The target is an ankyrin from Sulfuricurvum.

Target sequence: MRLYKEIGMITIQIFYKFTLIKFKLIRRYIRNGYFNAIKSHNNLKLKRILKLYPQVIKSKNALGLTGLMQAVASRNYDAITLLLQSGIDPNVMDQDGWTAKAWAILMNDHKSLKRLSQISVLTYSLDNKVCGMAIVGIGTILSDKTLPNKLP

Starting minibinder: MSPEKRRRYRRLRREILELYREIKRALRERKDDLPSEEYEEIERDIDSTYERAMQVLEEDPDDPFVDAYMLRLIAIIAYANERADRRERQ

In silico complex, binder last:
Amino acid sequence: MRLYKEIGMITIQIFYKFTLIKFKLIRRYIRNGYFNAIKSHNNLKLKRILKLYPQVIKSKNALGLTGLMQAVASRNYDAITLLLQSGIDPNVMDQDGWTAKAWAILMNDHKSLKRLSQISVLTYSLDNKVCGMAIVGIGTILSDKTLPNKLP
Amino acid sequence: MSPEKRRRYRRLRREILELYREIKRALRERKDDLPSEEYEEIERDIDSTYERAMQVLEEDPDDPFVDAYMLRLIAIIAYANERADRRERQ
Repeated sequence: MRLYKEIGMITIQIFYKFTLIKFKLIRRYIRNGYFNAIKSHNNLKLKRILKLYPQVIKSKNALGLTGLMQAVASRNYDAITLLLQSGIDPNVMDQDGWTAKAWAILMNDHKSLKRLSQISVLTYSLDNKVCGMAIVGIGTILSDKTLPNKLP
Repeated sequence: MSPEKRRRYRRLRREILELYREIKRALRERKDDLPSEEYEEIERDIDSTYERAMQVLEEDPDDPFVDAYMLRLIAIIAYANERADRRERQ
């Protein structure tokens, strides 16, 4: 009788653990699809994912990057607009304190900066140390100082 | 992995490693020109950025963050040199 209870408790714990693993795998699948849709400029798929799974907008990829940062890096301007309209937080930092705006500055991407600035985060970003690093970095690259050839 | 992607991977891995080694050497040359706390923070930022560049390269050599992290490495050492130059003038 006591052995039956112990086996039942172990079975419930094993089932619960497998259920948690299934949820983690489903979330990872949706997150990967979200980031891949942004990266590949498949904005119809991106819009569908955001409609069906709106919480994915808060996710970070394996590198700790947000979807907004991925859209900036991929130069996916329609995704930048869609993500901002869907309520993504533009002020989230990566693991090193860089925002999507800092990435856009580093990449010298005025189209991304224009879309990011339309959300009234200008004052917040002007005093950010990593934005200063990005400005110095791109300024050095464009001035052709002692650094490698300009990136394509 | 396709042969084209494998060639891209090998080229980028070499380029990132060469850039990283060059940047580490450049930073060491400025060690006496920066406060030790600031030097260590910059070194940590370089090392973590290199690790992320290699991580994204292993996942997808065509990911735009491969080039973006290389740009960040350049930005960090440019910042370090600017900080060091400013302190030498003081």

All structures and outcomes here are model predictions, untested by experiment.

The first candidate changes the binder's aspartate 45 to leucine and aspartate 63 to glutamine. The calculation strongly disfavors it. In the starting design, Asp45 on helix 2 only grazes target Met133, while Asp63, in a loop, forms a salt bridge with target Lys39. Neutral glutamine cannot keep that charge pairing, which may matter, but the model finds no reliable placement for the variant. The starting design remains the running best.

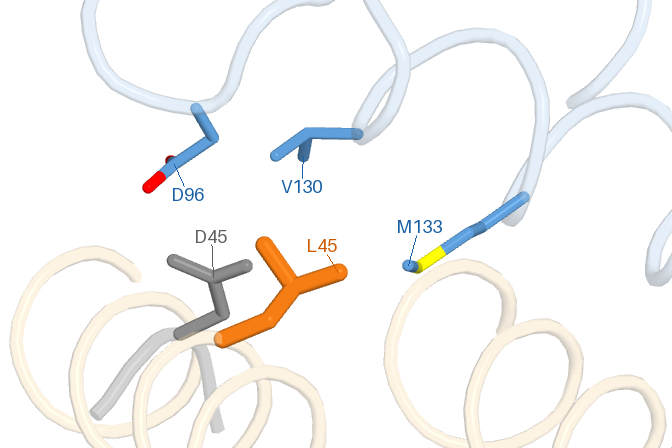
Aspartate 45 to leucine near target Asp96, Val130 and Met133, with the old side chain gray, the new one orange and target residues blue. Each close-up shows one of several predicted models, with close polar atoms joined by dashes; the text follows the consensus of the predictions, so the two can differ.

Next come alanine 68 to leucine and isoleucine 76 to threonine, both on helix 3. The pair is predicted to be advantageous. Ala68 touches only target Trp103, whereas leucine also reaches target Ala73 and Met107, plausibly filling a hydrophobic space. Thr76 rests against target Met133, where isoleucine has no steady contact. Either could account for the gain, which comes despite binder Pro64 losing contact with target Lys39 and Ser74. Both carry forward into the new running best.

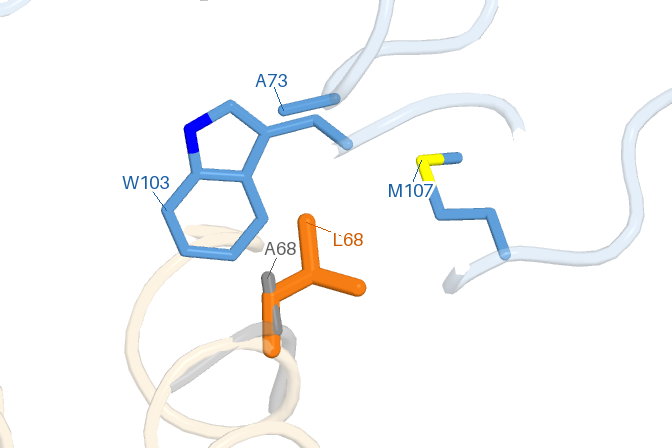
Alanine 68 to leucine, with target Ala73, Trp103 and Met107.

Aspartate 45 to glutamate, combined with glutamate 82 to lysine, underperforms the running best in silico. Position 45 stays peripheral, brushing target Trp98 instead of Lys129 and Met133. On helix 3, Lys82 lies against target Val136 just as glutamate does, but binder Thr76 loses its contact with target Met133. That loss or the reversed charge may contribute. Neither substitution is kept.

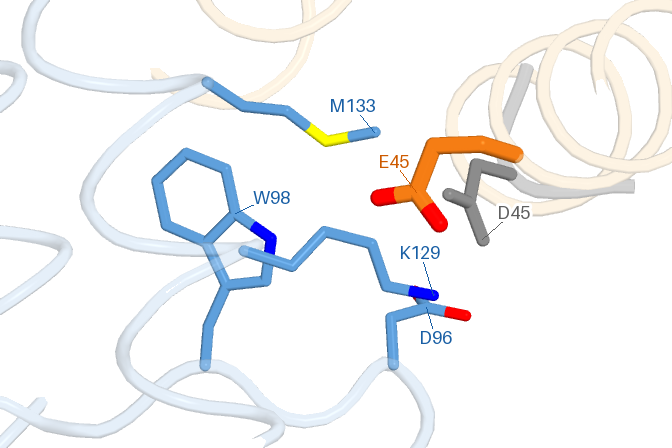
Aspartate 45 to glutamate, with target Asp96, Trp98, Lys129 and Met133.

Pairing arginine 52 to asparagine with glutamate 82 to lysine gives a large predicted loss. From helix 2, Arg52 hydrogen-bonds to and leans on target Gln95, and forms a salt bridge with target Asp96. Asparagine is probably too short, and lacks the charge, to serve this acidic loop. The model cannot settle on a binding mode, and the loss of the acid beside target Val136 may share the blame.

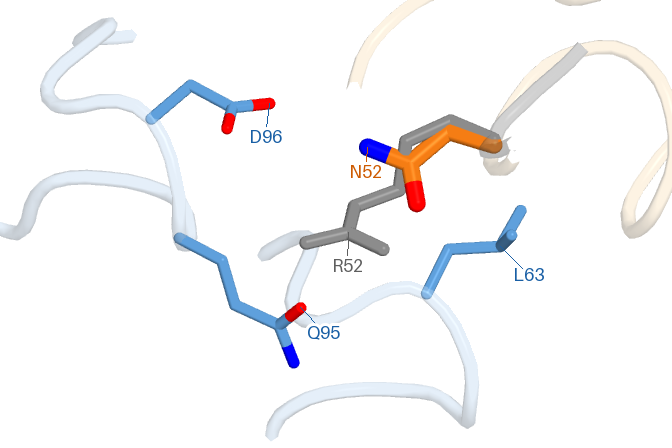
Arginine 52 to asparagine, overlaid on the earlier pose, with target Leu63, Gln95 and Asp96.

With glutamate 41 to aspartate and arginine 72 to proline, the binder is far less likely to bind, by the model. Glu41 on helix 2 pairs with target Lys129, which a shorter acid might struggle to reach. Arg72 forms salt bridges with target Asp94 and Asp96 and lies against target Trp98 and Trp103. Proline offers neither that charge nor that reach and would probably distort helix 3. No dependable complex emerges.

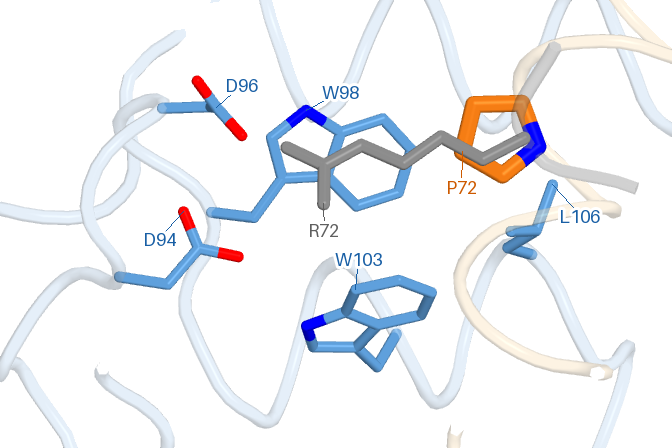
Arginine 72 to proline, overlaid on the earlier pose, with target Asp94, Asp96, Trp98 and Trp103.

The following candidate, tyrosine 69 to valine plus alanine 75 to phenylalanine, is predicted to be severely damaging. Both sit on helix 3, Tyr69 against target Trp103 and Ala75 against target Gly137. Valine gives up an aromatic contact, while phenylalanine puts a ring where the two helices appear to leave little room. These explanations are inferred from the running best, since the variant's position is uncertain.

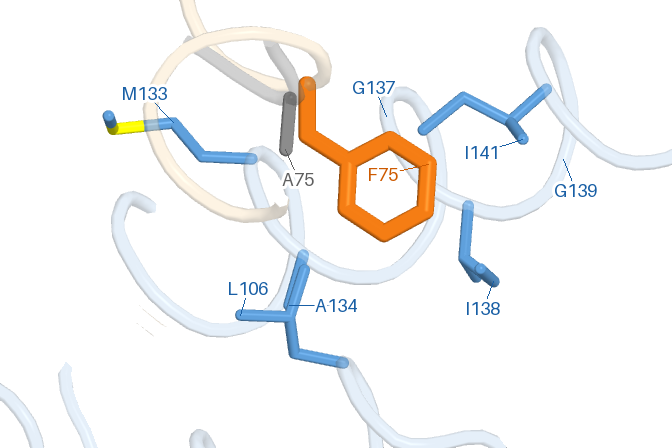
Alanine 75 to phenylalanine, overlaid on the earlier pose, with target Leu106, Met133, Gly137 and Ile141.

Changing glutamine 55 to isoleucine and leucine 68 to glutamate produces a steep predicted loss. Gln55 on helix 2 touches target Leu63 and hydrogen-bonds to the backbone of target Ala62, a bond that isoleucine's side chain cannot make. Glutamate would bring a charge into the nonpolar patch of target Ala73, Trp103 and Met107. Either could explain why the model no longer docks the binder convincingly.

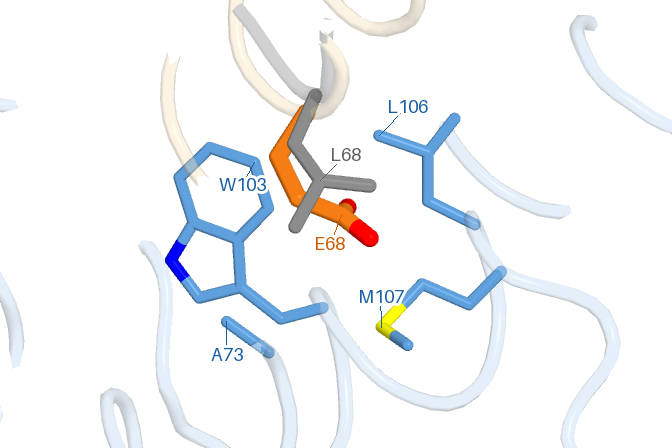
Leucine 68 to glutamate, overlaid on the earlier pose, with target Ala73, Trp103 and Met107.

Arginine 72 to phenylalanine, together with alanine 75 to isoleucine, is heavily disfavored by the calculation. A ring might suit the target's tryptophans, but it cannot replace the salt bridges to target Asp94 and Asp96. Isoleucine, like phenylalanine earlier, may crowd target Gly137. The predicted arrangement is too uncertain to show new contacts, and the running best stands.

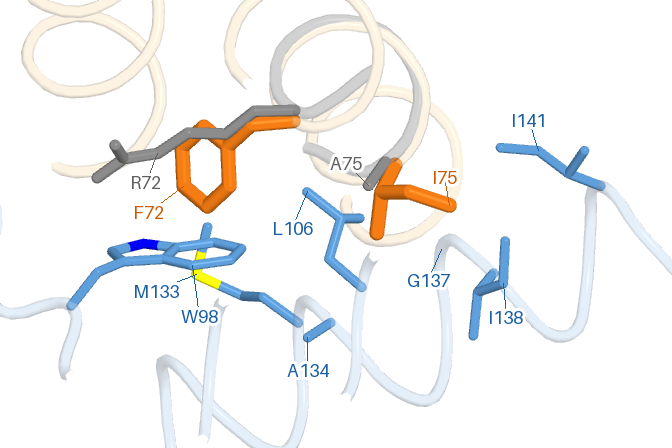
Arginine 72 to phenylalanine and alanine 75 to isoleucine, overlaid on the earlier pose, with target Trp98, Leu106, Met133 and Gly137.

A candidate with methionine 54 to leucine and leucine 71 to tyrosine outperforms the running best in silico. Position 54 on helix 2 has no steady target contact before or after. On helix 3, Leu71 touches target Leu106, while tyrosine extends to target Ile141 and Leu151 as well. The broad ring plausibly covers this hydrophobic patch better, although an indirect effect of Leu54 is possible. Binder Ala75 and Glu82 loosen from target Gly137 and Val136, respectively. Both substitutions join the running best.

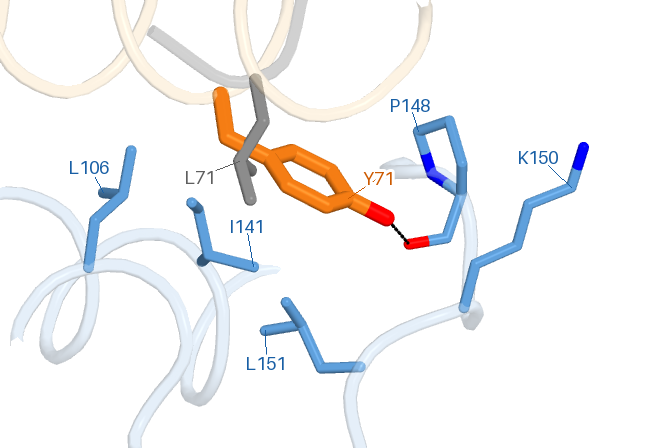
Leucine 71 to tyrosine, with target Leu106, Ile141 and Leu151.

For phenylalanine 65 to leucine with tyrosine 71 to methionine, the predicted loss is large. Near the start of helix 3, Phe65 nestles among target Leu65, Met69, Gln70, Ala73 and Trp103. Leucine loses target Met69 and Gln70, suggesting that it underfills the pocket. Met71 keeps tyrosine's partners, though perhaps with a poorer fit. Binder Pro64 also slips from target Ala73, and both interface arginines lose some packing.

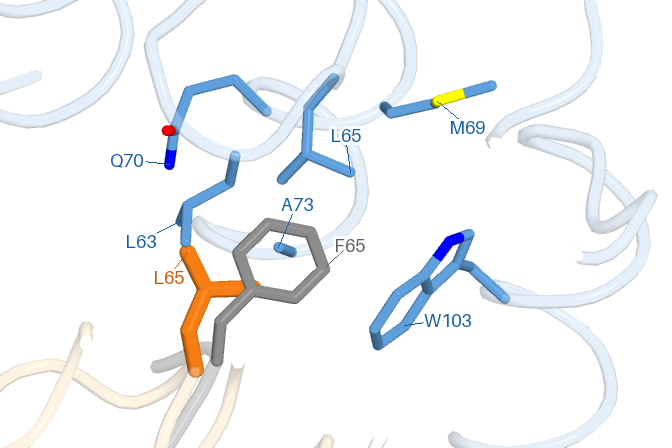
Phenylalanine 65 to leucine, with target Leu65, Met69, Gln70, Ala73 and Trp103.

Taking tyrosine 71 to leucine and glutamate 82 to lysine makes binding much less likely, by the model. The first removes the ring that spans target Leu106, Ile141 and Leu151. The second reverses a charge that now only skims target Val136. No trustworthy pose results, and these contacts alone do not explain so large a drop, since an earlier running best also has Leu71.

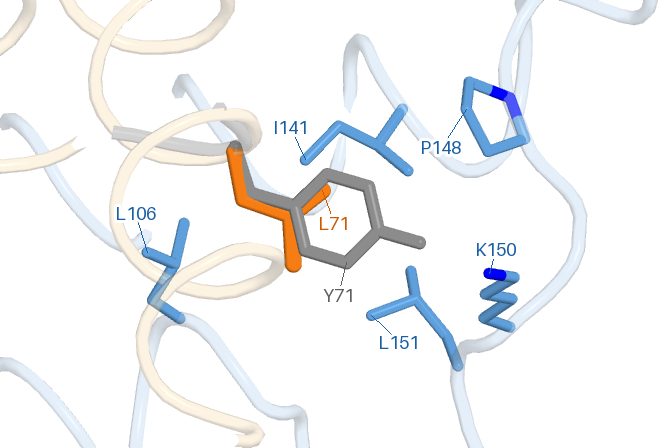
Tyrosine 71 to leucine, overlaid on the earlier pose, with target Leu106, Ile141 and Leu151.

The combination of aspartate 67 to leucine and tyrosine 71 to leucine underperforms in silico. Asp67 on helix 3 has no stable target partner, and leucine there just brushes target Pro152. Leu71 holds target Leu106 and Ile141 but loses Leu151. This fits the idea that tyrosine's reach is useful, although the change at 67 may also count. Tyr71 stays.

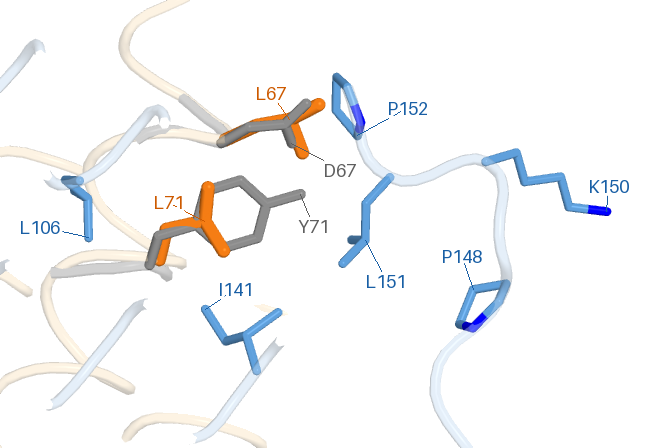
Tyrosine 71 to leucine and aspartate 67 to leucine, with target Leu106, Ile141, Leu151 and Pro152.

Glutamate 59 to methionine and proline 64 to alanine are together predicted to be damaging. At the end of helix 2, methionine settles against target Leu63, which glutamate only grazes. Ala64, however, hardly reaches target Ala73, where proline sits snugly, and binder Phe65 loses target Met69. Proline may help shape the start of helix 3 and so position its aromatic neighbor.

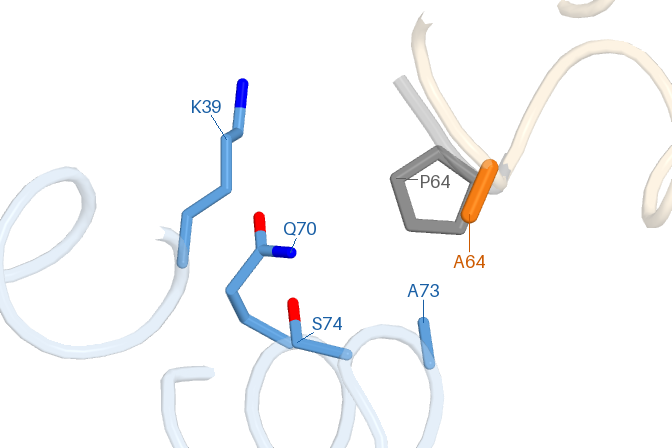
Proline 64 to alanine, with target Lys39, Gln70, Ala73 and Ser74.

Another candidate changes lysine 31 to arginine and isoleucine 42 to leucine. These are predicted to be tolerated, with essentially no change. Neither position, on helices 1 and 2 respectively, steadily contacts the target in either form, and both swaps are conservative. Binder Tyr71 gains a hydrogen bond to the backbone of target Lys150, while binder Arg72 loses packing against target Asp96. The running best is retained.

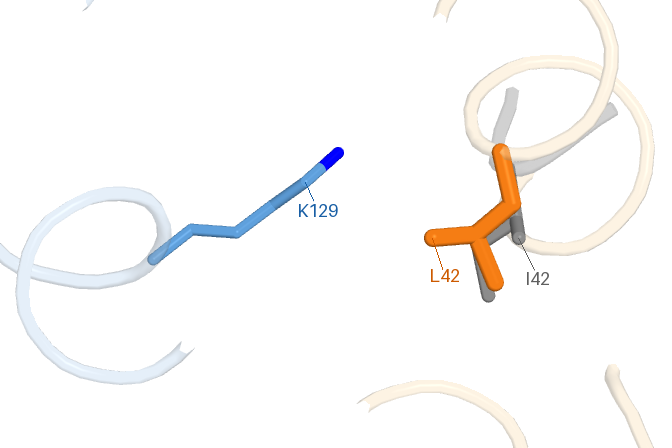
Isoleucine 42 to leucine, with target Lys129.

The calculation sharply disfavors leucine 68 to methionine with isoleucine 74 to methionine. Met68 keeps target Trp103 and Met107 but loses Ala73. Further along helix 3, Met74 retains isoleucine's contact with target Ile141 and adds target Lys150. An unfavorable approach of binder Asp45 to target Asp96 also disappears. The contacts explain the size of the loss poorly, though flexible methionines may fit less firmly than branched side chains.

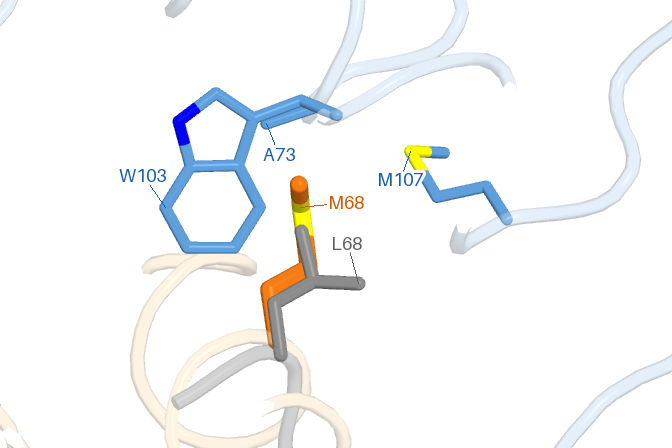
Leucine 68 to methionine, with target Ala73, Trp103 and Met107.

Aspartate 63 to tryptophan plus alanine 75 to tyrosine brings a major predicted loss. Tryptophan removes the salt bridge to target Lys39. Ala75 lightly touches target Leu106, Met133 and Gly137, and tyrosine may be too large for that gap. The model cannot place the variant with confidence. Both readings agree with earlier candidates, but neither position is tested alone.

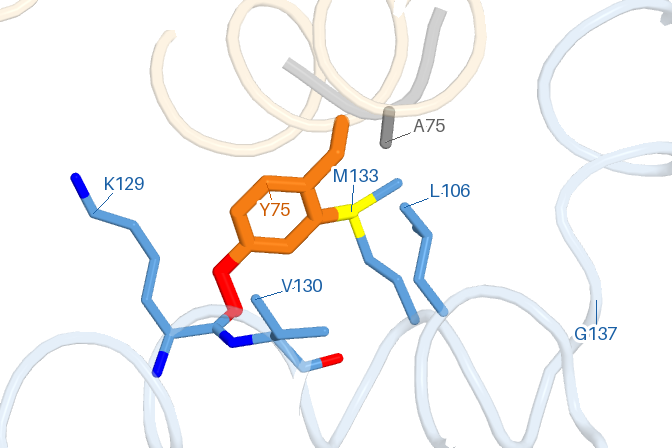
Alanine 75 to tyrosine, with target Leu106, Met133 and Gly137.

With phenylalanine 65 to arginine and tyrosine 79 to phenylalanine, the candidate badly underperforms in silico. Arginine would put a charge in the largely nonpolar pocket around target Leu65, Met69 and Trp103. Tyr79 on helix 3 lies against target Lys129 and Met133, and phenylalanine drops only its hydroxyl. The change at 65 seems the likelier cause, though no well-defined complex is available to support this.

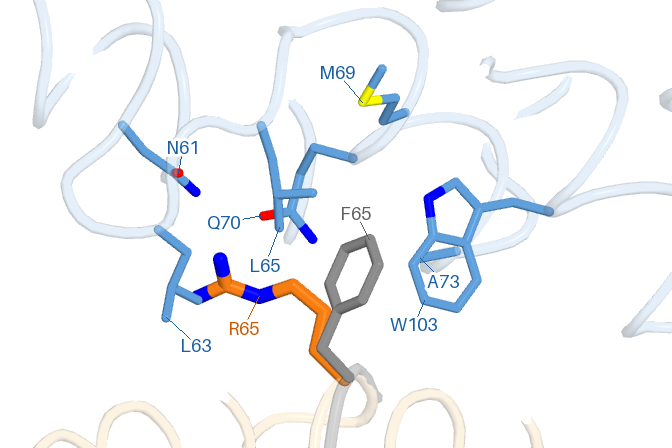
Phenylalanine 65 to arginine, overlaid on the earlier pose, with target Leu65, Met69, Gln70, Ala73 and Trp103.

The best design overall carries methionine 54 to leucine, alanine 68 to leucine, leucine 71 to tyrosine and isoleucine 76 to threonine. It far outperforms the starting design in silico, and the model is confident of its interface.

Final sequence: MSPEKRRRYRRLRREILELYREIKRALRERKDDLPSEEYEEIERDIDSTYERALQVLEEDPDDPFVDLYMYRLIATIAYANERADRRERQ

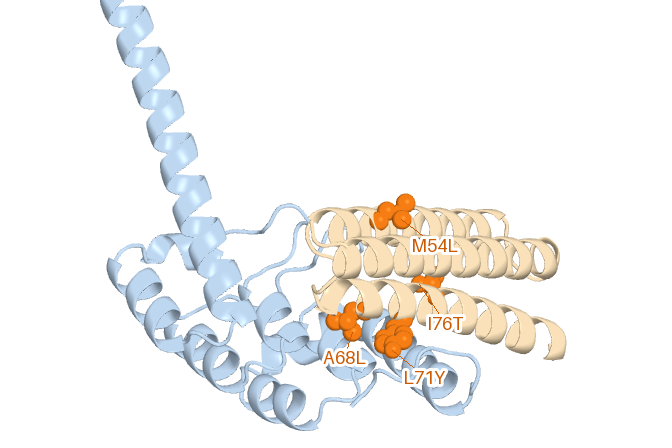
The final complex, with the target pale blue, the binder pale orange and side chains that differ from the start as orange spheres.

For this target, the predictions favor a well-fitted hydrophobic face on binder helix 3, with the caveat that substitutions are only tested in pairs. That face has Pro64 against target Ala73, aromatic Phe65 and Tyr69 and branched Leu68 around target Trp103, and Tyr71 spanning target Leu106, Ile141 and Leu151. Binder Ile74, Thr76, Ala78 and Tyr79 continue it along the target helix bearing Met133, Thr140 and Ile141, with a small residue at binder position 75.

Around that face, the predictions favor complementary polar groups. Binder Arg52 and Arg72 meet the target's acidic loop at Asp94 and Asp96, and binder Ser48 and Gln55 supply hydrogen bonds. Binder Asp60 and Asp63 pair with target Lys39, and binder Glu41 with target Lys129. The binder changes to avoid, by the model, are charges at 65 or 68, smaller side chains at 65 or 71, bulk at 75, lysine at 82, and loss of the charges at 52, 63 or 72.